# Editing a nanobody against a NIPSNAP domain-containing protein

The target, a NIPSNAP domain-containing protein from Sulfobacillus thermosulfidooxidans: MAYIWVRSAVMRPERVLDAMTWAKQVTAYVNTLSEHQMSALYPFTGNQRQILWTCRHESLESLEQWIVRVRDDAGYIRMVETAQPGTFIMEMDDNILRILD

The starting nanobody, numbered sequentially along its chain: QVQLQESGGGLVQTGGSLRLSCKASGRTSGIVRMAWSRQAPGKQREFVASIDIDTLKTYYSGSVKGRFTVSRDNAKETVYLQMNDLKPEDSAVYYCAAFAFVPEGGLDVVPTYWGRGTQVTVSS

All structures and outcomes described here are computed predictions, unverified by experiment.

## A35G/F99L/D108G

Modelling A35G/F99L/D108G suggests much poorer binding than the starting design, our first incumbent. There, binder Ala35 rests on target Thr32, and binder Phe99 covers the target's helical Ala28, Tyr29 and Thr32. Shrinking both may hollow out this contact, but the mutant has no reliable pose to confirm it.

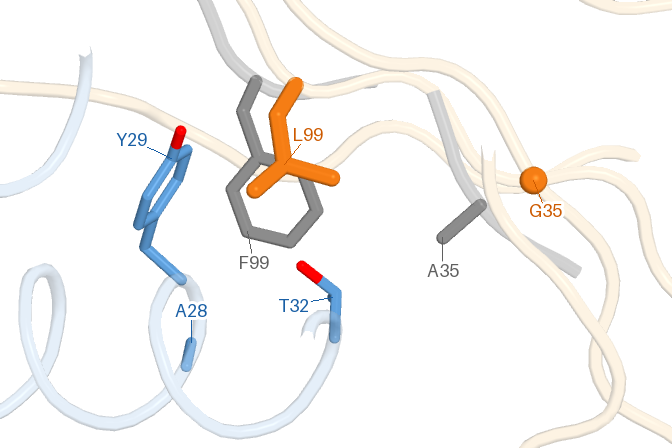
F99L and A35G beside Ala28, Tyr29 and Thr32, with old side chains gray, new ones orange and target residues blue. These views use one predicted model apiece and draw its polar contacts as dashes; the description keeps to bonds found in a majority of the models.

## F99Y

Relative to the incumbent, F99Y is predicted to bind worse. The tyrosine in CDR3 keeps target Thr32 but loses Ala28 and Tyr29, and binder Ala35 and Ser50 stop packing against Thr32. The site appears to accommodate an extra hydroxyl poorly.

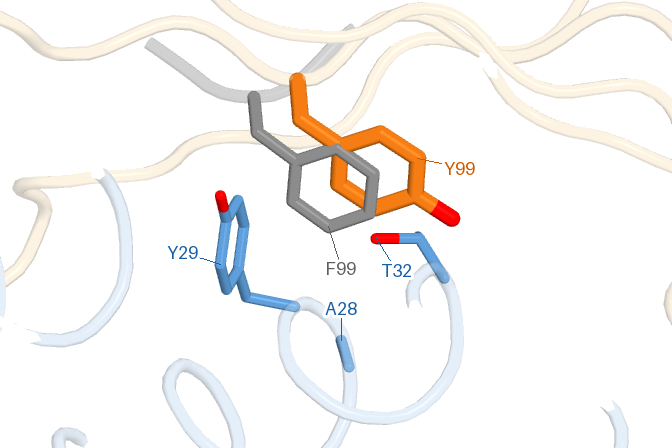
F99Y beside target Ala28, Tyr29 and Thr32.

## F101L/V109I/P111T

The F101L/V109I/P111T mutant is predicted to associate far less readily than the incumbent. Binder Phe101 lies against target Arg78 and Met79, whereas leucine reaches only Arg78. The other two positions merely graze the target to begin with, so the missing ring is a plausible cause.

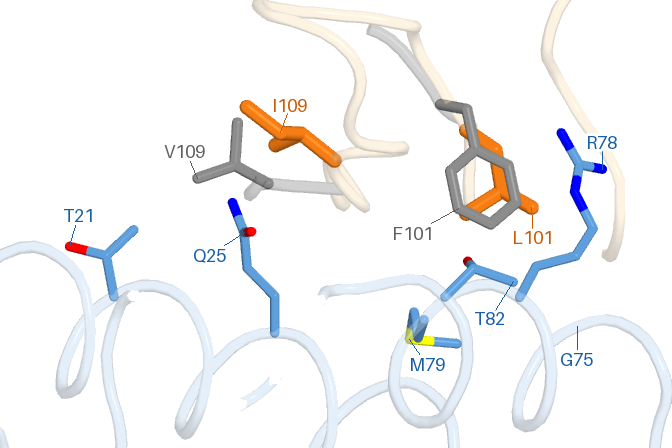
F101L and V109I near target Gln25, Arg78 and Met79.

## F99L/F101V/V110M

Think of F99L/F101V/V110M as a large predicted downgrade to binding. It removes both rings from the target's helices and replaces the valine that touches target Met79. With no dependable pose, the damage cannot be apportioned.

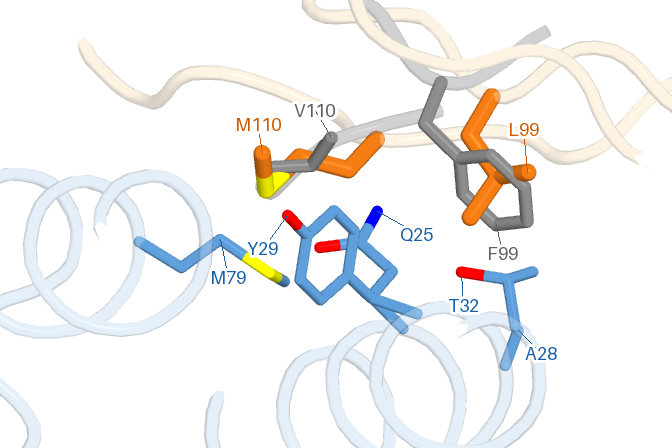
F99L and V110M near target Tyr29, Thr32 and Met79.

## V110L

Of the incumbent and the V110L mutant, the better predicted binder is the mutant. Leucine keeps the backbone hydrogen bond to target Gln25 and the contact with Met79, and also reaches Tyr29. Its extra carbon probably fills nonpolar space between the two helices. This mutant becomes the incumbent.

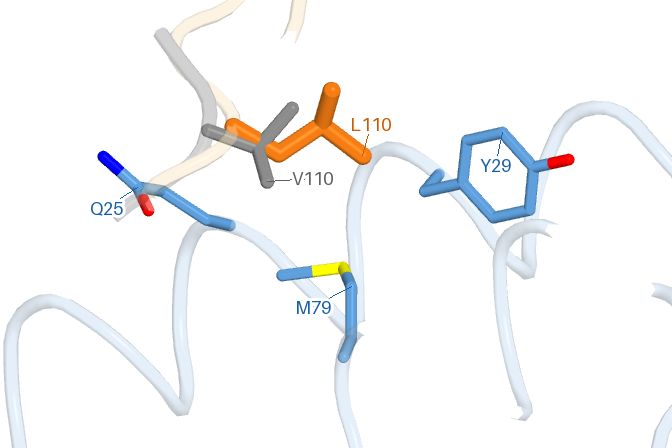
V110L among target Gln25, Tyr29 and Met79.

## S50E/F101R/T112S

S50E/F101R/T112S greatly weakens predicted binding. In the incumbent, binder Ser50 hydrogen-bonds to the backbone of target Thr32, and Phe101 meets target Gly75, Arg78 and Met79. Glutamate may crowd the first site and arginine may repel Arg78, but no trustworthy pose emerges.

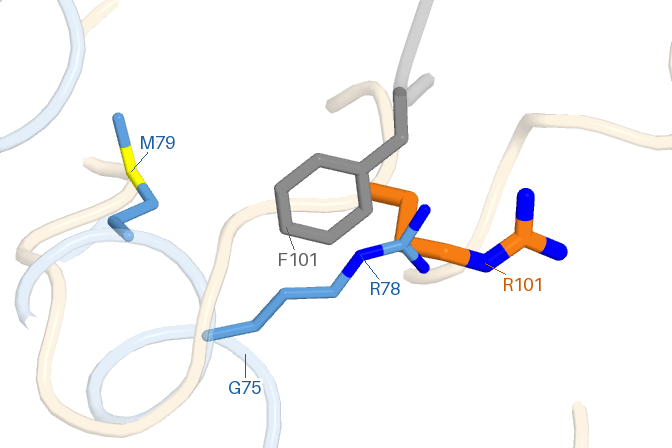
F101R, laid onto the earlier design's pose, near target Gly75, Arg78 and Met79.

## D54E/Y59E/D108E

Modelling D54E/Y59E/D108E suggests better binding. In CDR2, Glu59 keeps the tyrosine's contact with target Leu33 and replaces its packing on Arg69 with a salt bridge. In CDR3, Glu108 preserves the salt bridge to target Arg78 and adds packing on Thr82. Position 54 stays clear of the target, while binder Arg33 gains hydrogen bonds to target Thr32.

Long acidic side chains seem suited to these arginines, though no edit is tested alone. All three pass into the new incumbent.

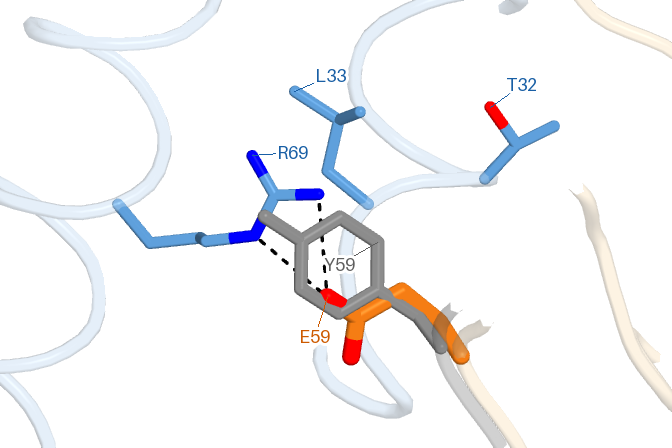
Y59E beside target Thr32, Leu33 and Arg69.

## V109M

Relative to the incumbent, V109M is expected to bind worse. Valine only brushes target Gln25, while methionine packs against Thr21, Trp22 and Gln25. The contacts do not explain the loss, a reminder that touching more of the target need not help.

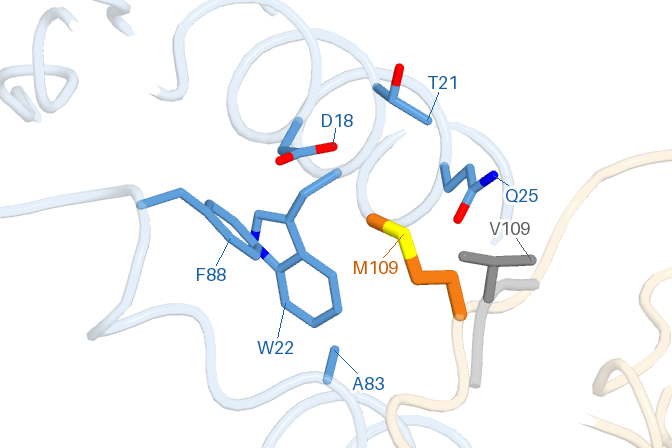
V109M near target Thr21, Trp22 and Gln25.

## F99Y/F101I/V109Q

The F99Y/F101I/V109Q mutant is expected to associate much less readily than the incumbent. Tyr99 and Ile101 retain their predecessors' partners, and Gln109 makes little contact. However, binder Glu108 loses its salt bridge to target Arg78, and Leu110 leaves target Tyr29. The altered shapes may unsettle the rest of CDR3.

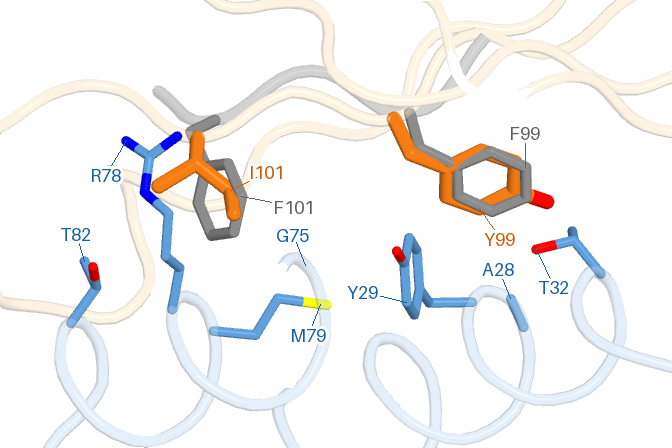
F101I and F99Y near target Tyr29, Thr32, Arg78 and Met79.

## E59Y/A100D/E108D

Think of E59Y/A100D/E108D as a steep downgrade in predicted binding. Restoring Tyr59 removes the salt bridge to target Arg69, and the restored Asp108 now makes no lasting contact with the target. This fits a benefit from the glutamates, although Asp100, itself without a steady target partner, could also disturb the loop.

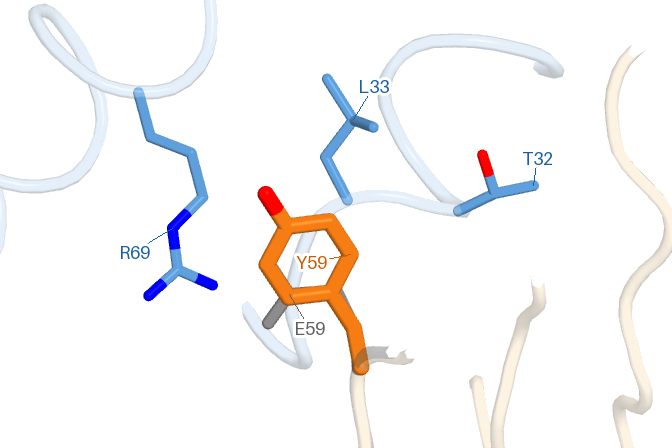
E59Y beside target Thr32, Leu33 and Arg69.

## K57R/L107T/T112E

Between the incumbent and K57R/L107T/T112E, neither is clearly the better predicted binder. Arg57, like the lysine, lies against the similarly charged target Arg69. Thr107 trades packing on target Gln84 for a hydrogen bond to the backbone of Thr82, perhaps an even exchange, and position 112 remains peripheral. The incumbent stays.

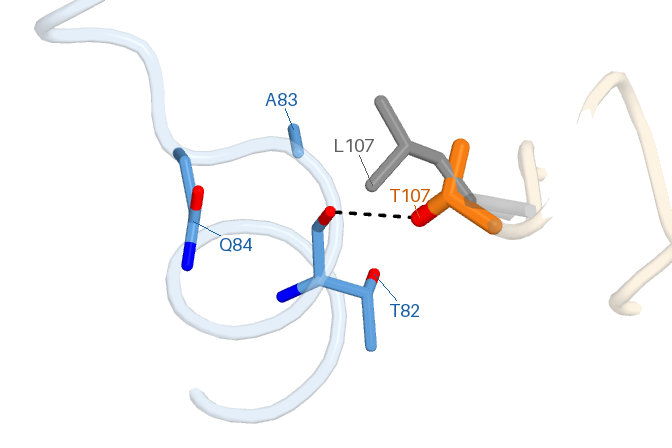
L107T near target Thr82, Ala83 and Gln84.

## F101M

F101M sharply weakens predicted binding. Methionine touches target Arg78 but misses Met79, and binder Glu108 loses its salt bridge to Arg78. This lone edit isolates the value of Phe101: a flexible nonpolar chain apparently cannot replace its broad, rigid ring.

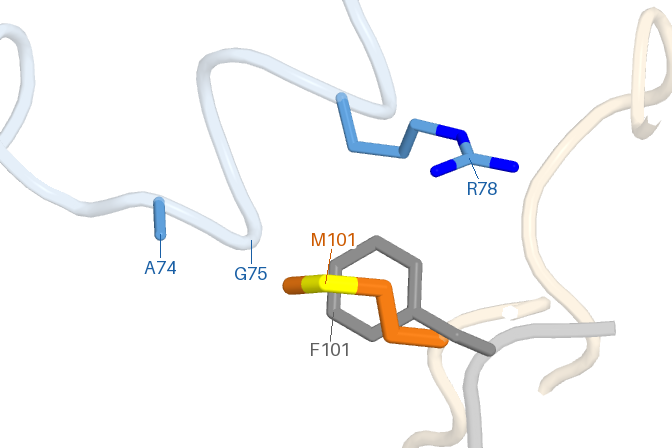
F101M, with the old binder laid onto the new pose, near target Ala74, Gly75 and Arg78.

## F101E/E108Q/P111L

Modelling F101E/E108Q/P111L suggests far poorer binding. Glu101 forms a salt bridge with target Arg78 but gives up Met79, neutral Gln108 loses its own bridge to Arg78, and Leu111 has no stable contact. Relocating the charge pair seemingly fails to compensate for the ring.

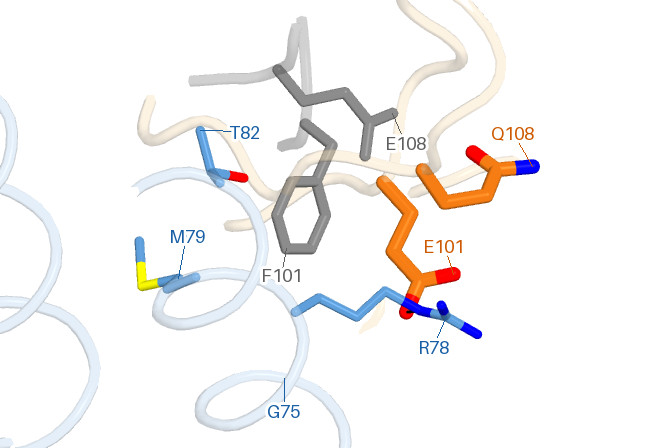
F101E and E108Q near target Arg78, Met79 and Thr82.

## K57R/L107T/P111L

Relative to the incumbent, K57R/L107T/P111L is predicted to bind better. Arg57 stays against target Arg69, Thr107 leaves Gln84 and skims Thr82, and Leu111 grazes Gln25 as proline did. These contacts offer no clear explanation. The first two edits gave no net gain alongside T112E, so replacing proline may help, perhaps through loop shape. All three edits are carried forward.

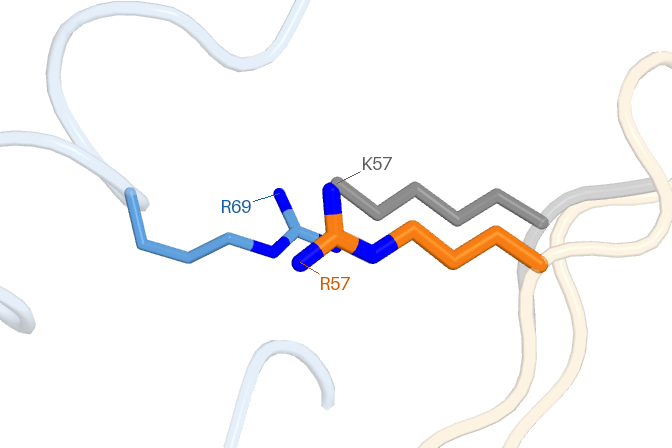
K57R beside target Arg69.

## F99P/F101V/E108F

The F99P/F101V/E108F mutant is predicted to associate far less readily than the incumbent. Pro99 loses target Ala28, Val101 loses Met79, and Phe108 cannot form a salt bridge with Arg78. A ring at position 108, hardly touching the target, appears no substitute for the two removed.

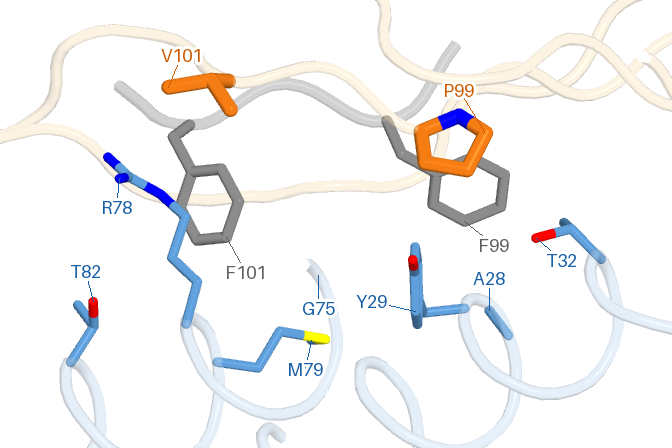
F99P and F101V near target Ala28, Tyr29, Arg78 and Met79.

## E59P/F101N/T112S

Think of E59P/F101N/T112S as a major predicted downgrade to binding. Pro59 touches target Leu33 and Ser34 but forfeits the salt bridge to Arg69. Small, polar Asn101 scarcely reaches target Arg78, and Ser112 makes no steady contact. Losing a charge pair and a ring together probably accounts for the drop.

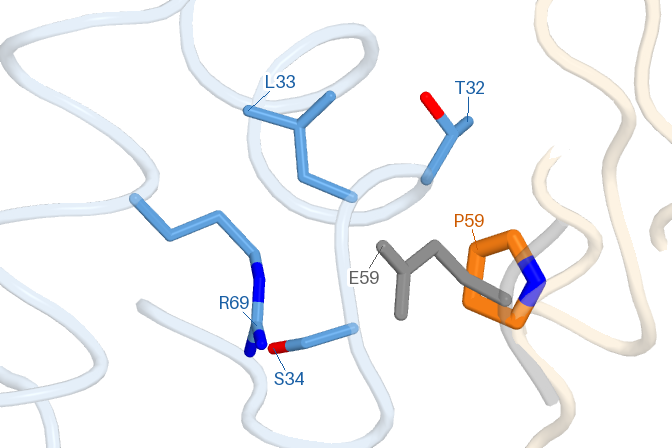
E59P near target Leu33, Ser34 and Arg69.

## What the target wants from a binder

The best design carries D54E/K57R/Y59E/L107T/D108E/V110L/P111L and is predicted to bind far better than the starting nanobody, with a confidently modelled interface.

Its sequence: QVQLQESGGGLVQTGGSLRLSCKASGRTSGIVRMAWSRQAPGKQREFVASIDIETLRTEYSGSVKGRFTVSRDNAKETVYLQMNDLKPEDSAVYYCAAFAFVPEGGTEVLLTYWGRGTQVTVSS

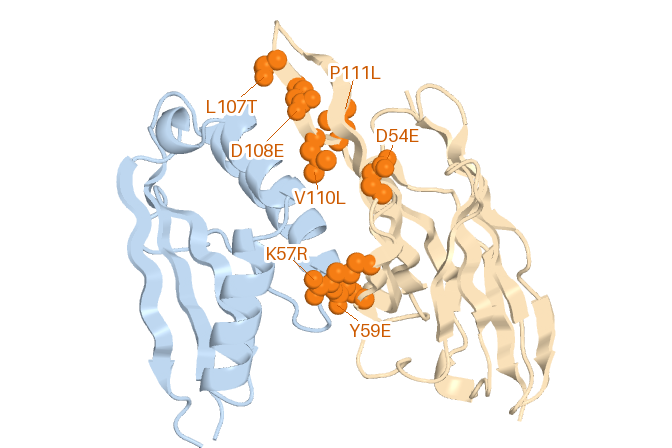
The final complex, with the target pale blue, the binder pale orange and side chains that differ from the start as orange spheres.

The predictions favor a nonpolar CDR3 surface against the target's helices: Phe99 on Ala28, Tyr29 and Thr32, Phe101 on Arg78 and Met79, and Leu110 spanning Tyr29 and Met79. Every mutant that replaces either phenylalanine fares worse, including the single edits F99Y and F101M.

Around this core, the models favor complementary charges. Binder Glu59 and Glu108 pair with target Arg69 and Arg78, while binder Arg33 and Lys65, neither of them varied, pair with target Asp73 and Glu35. The small binder residues Ala35 and Ser50 fit against target Thr32 and seem worth keeping, though they are changed only alongside other edits.

Binder positions 57, 107 and 111 appear more tolerant. The predictions argue against methionine at 109, against giving up the glutamates' salt bridges, and above all against trading away either aromatic ring, even for a new charge pair.